Mutations in an antibody Fv against a Bacillota nucleotidyltransferase domain protein

The target is a polymerase beta nucleotidyltransferase domain-containing protein from Bacillota, possibly a single domain of it (residues unprefixed): MSEKIYTIEEIKAILIKVLDNMPVYSVVLFGSYAKNCATKNSDLDFIIDTKENLKGFKLFSLITKIGDAFNKEVDAFEKSEIIENSRIDNEIKRTGVVVYEK

The starting Fv (heavy chain H:, light chain L:, each numbered sequentially): VH: EVQLVQSGAEVKKPGESLRISCKGSGYDFTGYSKTWVRQMPGKGLEWMGRIGRDGTTTNYSPSFQGHVTISADKSISTAYLQWSSLKASDTAMYYCARNGRYTPGVLEYWGQGTLVTVSS VL: DIQMTQSPSSLSASVGDRVTITCRASQSNVHGGNWYQQKPGKAPKLLIYADAALQSGVPSRFSGSGSGTDFTLTISSLQPEDFATYYCQQYGISKRLTFGQGTKVEIK

Co-folded model of the target and the binder:
């Protein structure tokens, strides 16, 4: 298990490789990494826009591929799951970092 | 093999404190989130909260926020659930579970449960 | 929060029957639905995750599917050891887990 604390640039670089030829249109980082307060055991939190092309087991397979590439716990959610004006919506607006765009 | 072994049954009075434990073995404890689930007598499963693999980040169900504390001691591969002041309505079975490594929403392995009885 | 409603709340069936349990979530979720089995006096056990993925060691008579907010657990030919309570569950962007209320499968 990795105890590495990734930089934003390292995250971007890994995602380019992992998401090559995948139906992923954008990734927004949020949580402790986006707030620059991650620790060695912090998870990676992503909002992924697949335009709902990846659901269920296919999305789980993508999340596993990302997790293996970082050797980290990864929480990933589809952009369409964000409820307007929810706590998470407001956090993403304030601190979210775009780390991948097709 | 993955095993989650919980502490034994407890009989307590309202207002008393309690900490129950869940010891993991057969895997790298620090690689996984841990979850606590309540089951009241004759009722269904209720998610109480989760502690991240960092041993410090917690997510609580609104129903349990402020009532319980979830913690972990990675040096002995143990997660804890704690009450500072028990209520009679805390009478229930309590399960710990190990979340998936990259799937924190999946409860892959479960402890045997700890019965907590709170009565005067 | 995602609310989960299972249907039916209980059913009676005979060995060999095809059993279908459904679960409806209040909002869609791309992680899919998970299913757990709990026998009396025992801890729950993961059966199905991400709608249709079988956990290791789970018999192939169990299957799952999901579409939008609806998920289904099917037992193609019920066995004596399958009499239990089944729970659906989801995990959403709030990082909260929500269980359905359970479906008790009893001997007819």
């Amino acid at each position: 298990m990795s105890e590495k604390i990734y930089t934003i640039e390292e995250i971007k670089a890994i995602l380019i490789k992992v998401l090559d030829n995948m139906p992923v249109y954008s990734v927004v980082l949020f949580g402790s990494y986006a707030k620059n307060c991650a620790t060695k055991n912090s998870d990676l939190d992503f909002i992924i826009d697949t335009k709902e092309n990846l659901k269920g087991f296919k999305l789980f397979s993508l999340i596993t591929k990302i997790g293996d590439a970082f050797n980290k716990e990864v929480d990933a959610f589809e952009k369409s799951e964000i409820i307007e004006n929810s706590r998470i919506d407001n956090e993403i607006k304030r601190t979210g970092v775009v780390v991948y765009e097709k | 093999e993955v095993q989650l072994v919980q502490s034994g049954a407890e009989v307590k009075k309202p207002g008393e404190s309690l900490r129950i434990s869940c010891k993991g073995s057969g895997y790298d404890f620090t690689g996984y989130s841990k979850t606590w689930v309540r089951q009241m007598p004759g009722k269904g499963l209720e998610w109480m909260g989760r502690i991240g693999r960092d041993g410090t980040t917690t997510n609580y169900s609104p129903s349990f926020q402020g009532h319980v504390t979830i913690s972990a001691d990675k040096s002995i591969s143990t997660a804890y659930l704690q009450w500072s002041s028990l209520k009679a309505s805390d009478t229930a079975m309590y399960y710990c579970a190990r979340n998936g490594r990259y799937t924190p929403g999946v409860l892959e392995y479960w402890g045997q449960g700890t019965l907590v009885t709170v009565s005067s | 929060d995602i609310q989960m409603t299972q249907s039916p709340s209980s059913l009676s069936a005979s060995v060999g029957d095809r059993v279908t349990i459904t679960c409806r979530a209040s909002q869609s979720n791309v992680h899919g639905g998970n299913w757990y089995q709990q026998k009396p006096g025992k801890a729950p056990k993961l059966l199905i995750y991400a709608d249709a993925a079988l956990q290791s060691g789970v018999p192939s008579r169990f299957s799952g599917s999901g579409s939008g907010t609806d998920f289904t657990l099917t037992i193609s030919s019920l066995q004596p050891e399958d009499f239990a309570t089944y729970y659906c569950q989801q995990y959403g962007i709030s990082k909260r887990l929500t269980f359905g209320q359970g479906t008790k499968v009893e001997i007819k």

All structures here are computed models, and all binding outcomes are predictions drawn from them rather than measurements.

1. L:Ala50Val reduces predicted binding relative to the starting design, which stays the reference. In CDR-L2, the alanine methyl rests against Gly56 and Phe57, where a target loop enters a helix. With valine the complex cannot be modeled reliably, so crowding by the branched side chain is a plausible but unconfirmed cause.

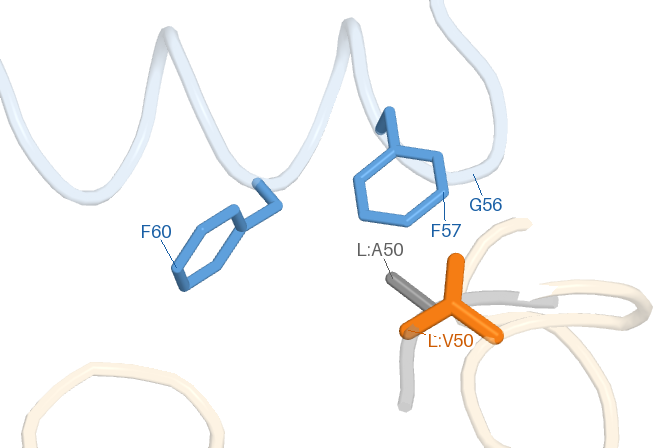
L:Ala50Val beside Gly56, Phe57 and Phe60, with the old side chain gray, the new one orange and target residues blue. Only one of the repeated predictions is pictured each time, with dashes for its possible hydrogen bonds; a bond that most other predictions lack is treated as absent in the text.

2. L:Ala50Lys with L:Tyr91Glu scores below the reference, and the binding mode becomes uncertain. Lysine brings length and charge to the alanine's site. In CDR-L3, glutamate replaces a tyrosine that hydrogen-bonds to Asp75 and lies against Phe77, potentially setting acid against acid. Either mutation could be responsible.

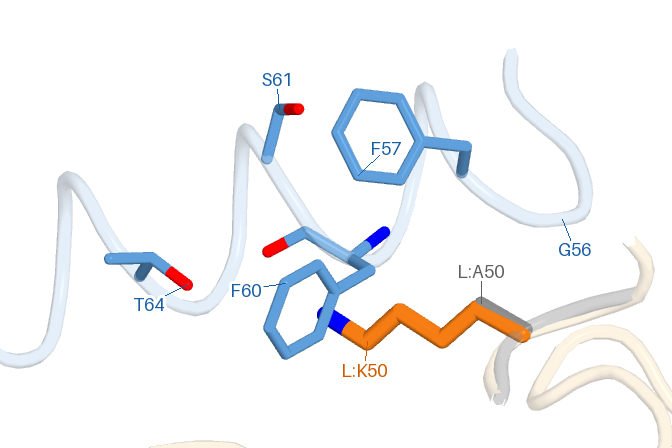
L:Ala50Lys, laid onto the earlier design's pose, with Gly56, Phe57, Phe60, Ser61 and Thr64.

3. L:Val30Pro with L:Ile93Phe is expected to reduce affinity. L:Val30, in CDR-L1, contacts Lys55, Leu59 and Glu78 and shares a main-chain hydrogen bond with Gly56, while L:Ile93, in CDR-L3, meets Phe77 and Ile88. No dependable model emerges. Proline lacks an amide hydrogen and restricts the loop, and phenylalanine may be too bulky, but these effects cannot be separated.

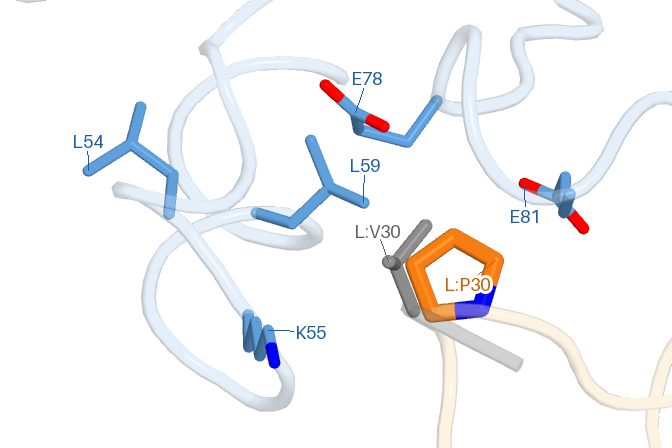
L:Val30Pro with Leu54, Lys55, Leu59, Glu78 and Glu81.

4. L:Ala50His with L:Gly92Leu is inferior by the score, again without a trustworthy placement of the Fv. Both mutations add volume, one against Gly56 and Phe57, the other where CDR-L3 skims Phe77 and Glu81. The result fits limited room at L:50, though the leucine may contribute.

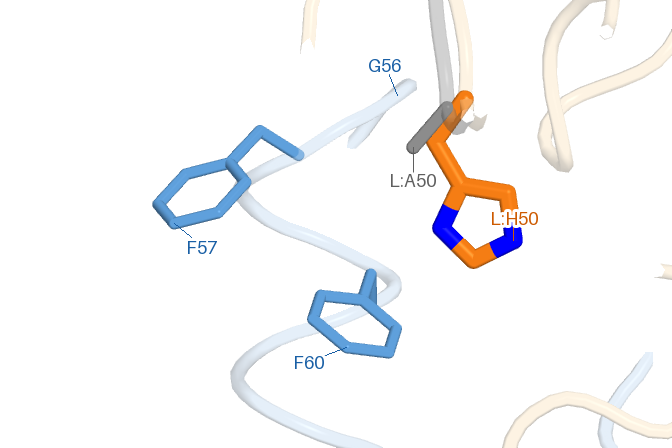
L:Ala50His with Gly56, Phe57 and Phe60.

5. L:Ala53Gly greatly improves predicted binding and becomes the reference. This CDR-L2 alanine sits against Phe57, whereas glycine only grazes the ring. A diminished contact does not explain so large a gain; removing the methyl may relieve crowding or let the loop settle differently.

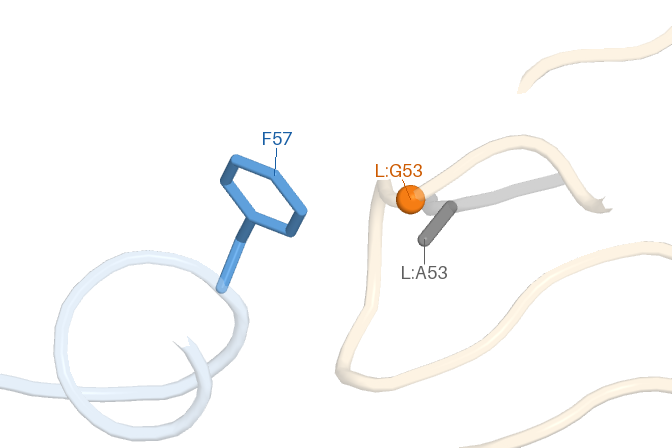
L:Ala53Gly beside Phe57.

6. H:Asp54Ser with L:Val30Ser is expected to enhance affinity, and both are carried forward. In CDR-H2, serine still touches Asn41 but lacks the aspartate's hydrogen bond in this model. L:Ser30 gives up Leu59, keeps the main-chain bond to Gly56, and adds hydrogen bonds to the Glu78 backbone and to Glu81. A small hydroxyl seems well suited to this acidic patch, although the gain belongs to the pair.

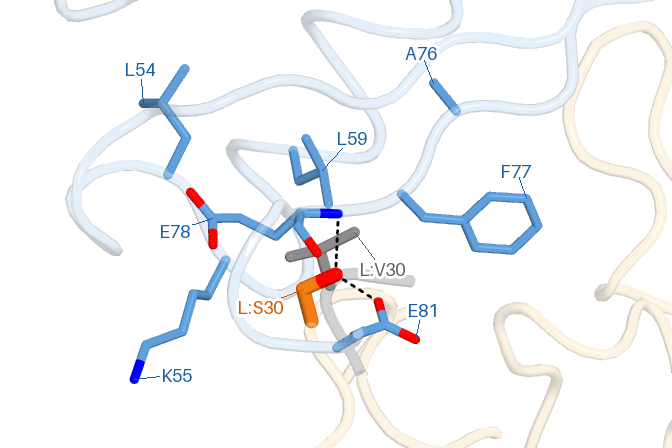
L:Val30Ser with Leu54, Lys55, Leu59, Ala76, Phe77, Glu78 and Glu81.

7. H:Thr30Leu leaves predicted binding essentially unchanged and is not kept. Either side chain at this CDR-H1 position merely brushes Met1, so leucine probably finds little to bury. H:Ser54 picks up Met1, and the L:Ile93 backbone loses a hydrogen bond to Glu81.

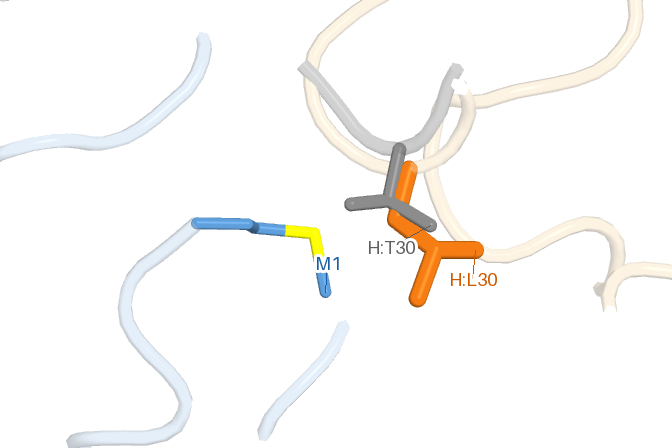
H:Thr30Leu near Met1.

8. L:His31Met with L:Tyr91His scores far below the reference. L:His31, in CDR-L1, hydrogen-bonds to the Ala76 backbone and contacts Phe77; methionine lies instead against Phe60 and Ile63. The shorter histidine at L:91 hardly reaches Asp75 or Phe77. L:Lys95 also switches its Asp75 salt bridge to Asp43, and the contacts of L:Ala50 with Phe57 and the L:Ile93 backbone with Glu81 lapse. Losing polar anchors on the Asp75–Phe77 strand is the likely cost.

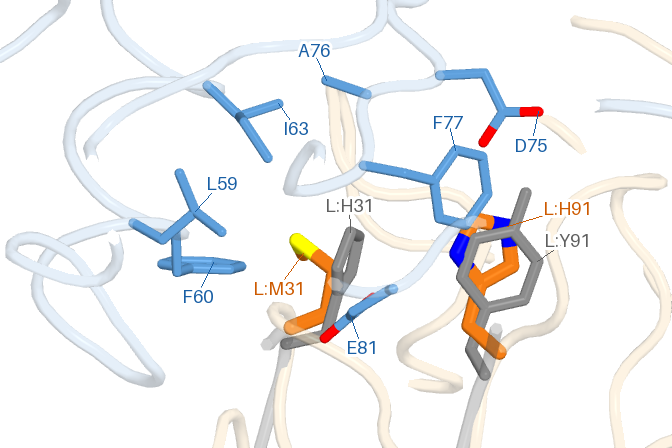
L:His31Met and L:Tyr91His with Leu59, Phe60, Ile63, Asp75, Ala76, Phe77 and Glu81.

9. With H:Thr56Leu and L:Lys95Leu, predicted binding is reduced. H:56, in CDR-H2, stays marginal to Asn41. In CDR-L3, leucine touches Asp75 and Phe77 but cannot replace the lysine's salt bridges to Asp45 and Asp75. H:Arg53 leaves Glu73 to pair with Asp43, coming close to the like charge of Lys72. Removing the lysine from between the aspartates is the more probable cause.

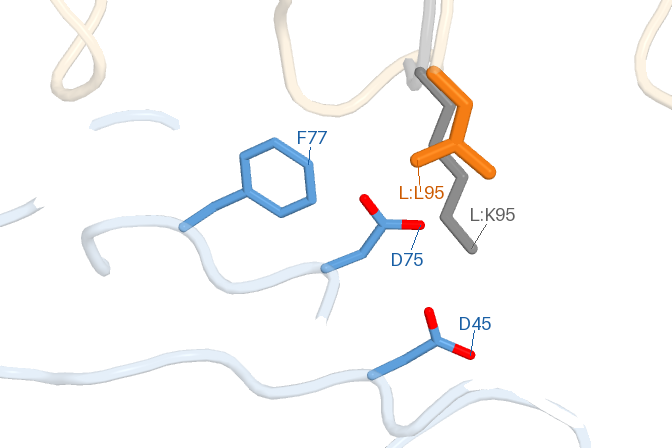
L:Lys95Leu with Asp45, Asp75 and Phe77.

10. L:Ile93Val scores about level with the reference, which is retained. Valine gives up some contact with Glu81 but preserves the backbone hydrogen bond to it and still meets Phe77 and Ile88. Either branched aliphatic residue appears sufficient for this hydrophobic patch.

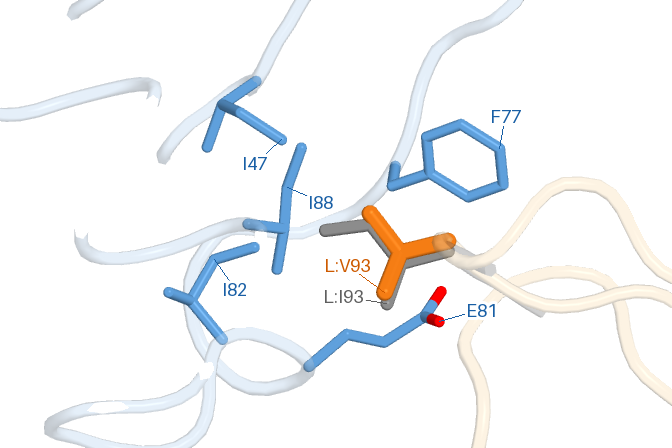
L:Ile93Val with Ile47, Phe77, Glu81, Ile82 and Ile88.

11. H:Thr56Val with H:Thr103Val is superior by the score and becomes the reference. Each mutation exchanges a hydroxyl for a methyl. H:Val56 now rests on Asn41, and H:Val103, in CDR-H3, extends its contact from Phe60 to Ile63. H:Val106 also reaches Phe60, L:Ala50 touches Gly56, and H:Tyr102 gains a main-chain bond with Val74 while leaving Thr64. The L:Ile93 bond to Glu81 drops out. A better match to the nonpolar helix face may explain the gain, though neither valine is tested alone.

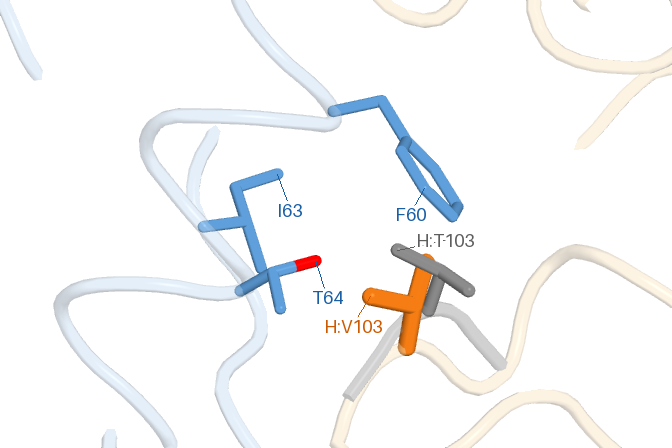
H:Thr103Val with Phe60, Ile63 and Thr64.

12. H:Ser54His with L:Ser30Val sharply reduces predicted binding. Histidine abandons Asn41, to which the serine is hydrogen-bonded in the current reference, and touches Met1. Valine restores the Lys55 and Leu59 contacts and keeps the Gly56 bond, but forfeits the hydrogen bonds to Glu78 and Glu81. This agrees with design 6 in favoring the serines, without showing which matters more.

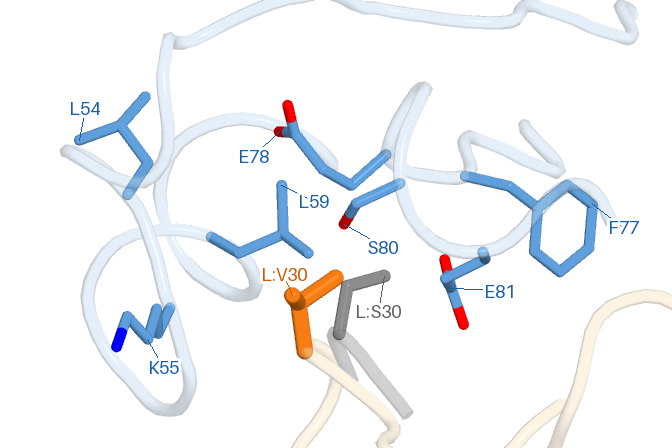
L:Ser30Val with Leu54, Lys55, Leu59, Phe77, Glu78, Ser80 and Glu81.

13. H:Pro104Thr with L:Asp51Thr scores below the reference. In CDR-H3, threonine keeps the proline's contact with Glu73 and adds a hydrogen bond to Asp75, while L:51, in CDR-L2, loses a faint contact with Gly56. These contacts do not account for the decline; the proline or aspartate may help hold its loop in shape.

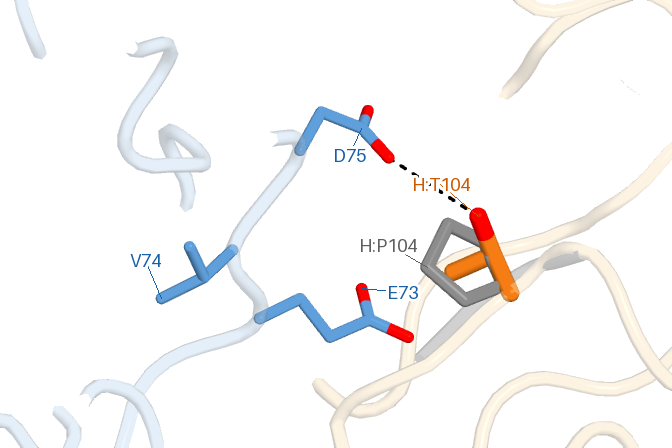
H:Pro104Thr with Glu73, Val74 and Asp75.

14. H:Gly100Thr, L:Asn29Phe and L:Gly33Leu together improve predicted binding and form the new reference. H:Thr100, in CDR-H3, grazes Phe60 as well as Glu73. In CDR-L1, L:Phe29 brushes Lys55 as well as Glu81, and L:33 still makes no lasting target contact. H:Tyr102 regains Thr64 and L:Ile93 its Glu81 bond, H:Arg53 moves from Glu73 to Lys72, and H:Tyr102 and L:Ala50 release Lys72 and Gly56, respectively. With so little direct contact, the benefit may come from steadier loops and cannot be assigned to one mutation.

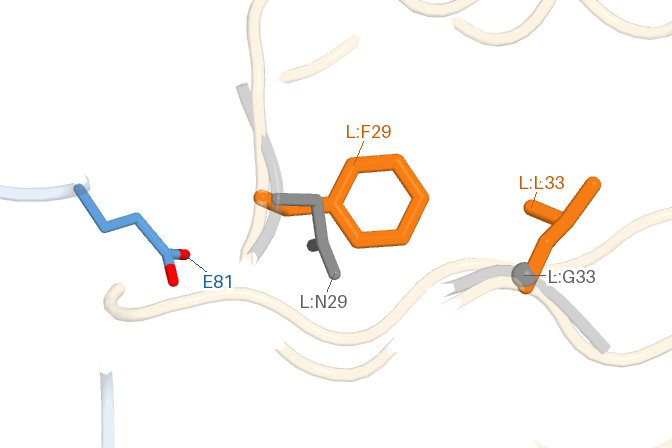
L:Asn29Phe and L:Gly33Leu, shown with Glu81.

15. L:Ala52Asp with L:Gly92Ser makes no appreciable difference to predicted binding, and neither is kept. The CDR-L2 aspartate just reaches Phe57, which alanine does not, and serine skims Phe77 and Glu81 as glycine does. L:Tyr91 loses some contact with Asp75. Both positions seem peripheral enough to accept these small polar residues.

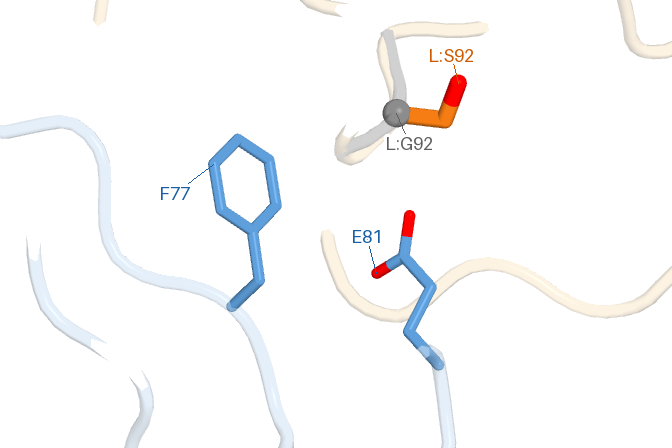
L:Gly92Ser with Phe77 and Glu81.

Design 14 is the best overall, scoring far above the start with a confidently modeled interface. It carries H:Asp54Ser, H:Thr56Val, H:Gly100Thr, H:Thr103Val, L:Asn29Phe, L:Val30Ser, L:Gly33Leu and L:Ala53Gly.

Its sequence is: VH: EVQLVQSGAEVKKPGESLRISCKGSGYDFTGYSKTWVRQMPGKGLEWMGRIGRSGVTTNYSPSFQGHVTISADKSISTAYLQWSSLKASDTAMYYCARNTRYVPGVLEYWGQGTLVTVSS VL: DIQMTQSPSSLSASVGDRVTITCRASQSFSHGLNWYQQKPGKAPKLLIYADAGLQSGVPSRFSGSGSGTDFTLTISSLQPEDFATYYCQQYGISKRLTFGQGTKVEIK

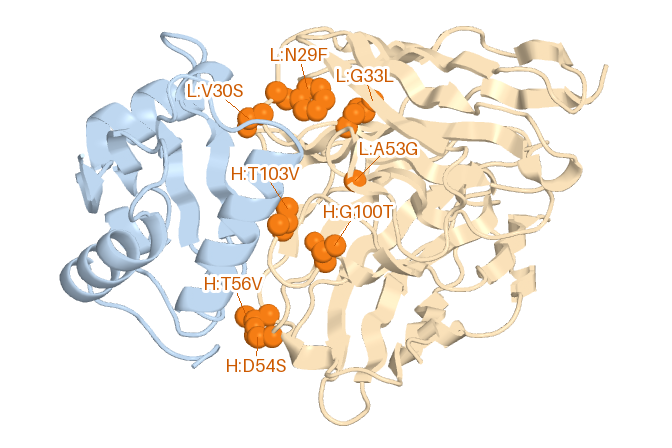
The final complex, with the target pale blue, the binder pale orange and side chains that differ from the start as orange spheres.

On the helix bearing Phe57, Phe60 and Ile63, the predictions favor compact residues: alanine at L:50, glycine at L:53 and, as part of a pair, valine at H:103. The rings of L:Tyr49 and H:Tyr102 also lie along this helix, though neither is varied. Beside Phe77 and Ile88, isoleucine or valine serves at L:93.

Along the acidic strands and nearby loops, the favored designs supply hydrogen bonds and positive charge: L:His31 to the Ala76 backbone, L:Tyr91 to Asp75, L:Lys95 to Asp45 and Asp75, and L:Ser30 to Glu78 and Glu81. The unvaried H:Arg50 pairs with Asp43 and Glu73, while H:Ser54 and H:Val56 sit at Asn41.

The predictions argue against enlarging L:50 and, on the evidence of paired mutations, against trading these polar anchors for hydrophobic contact or replacing H:Pro104 and L:Asp51 together.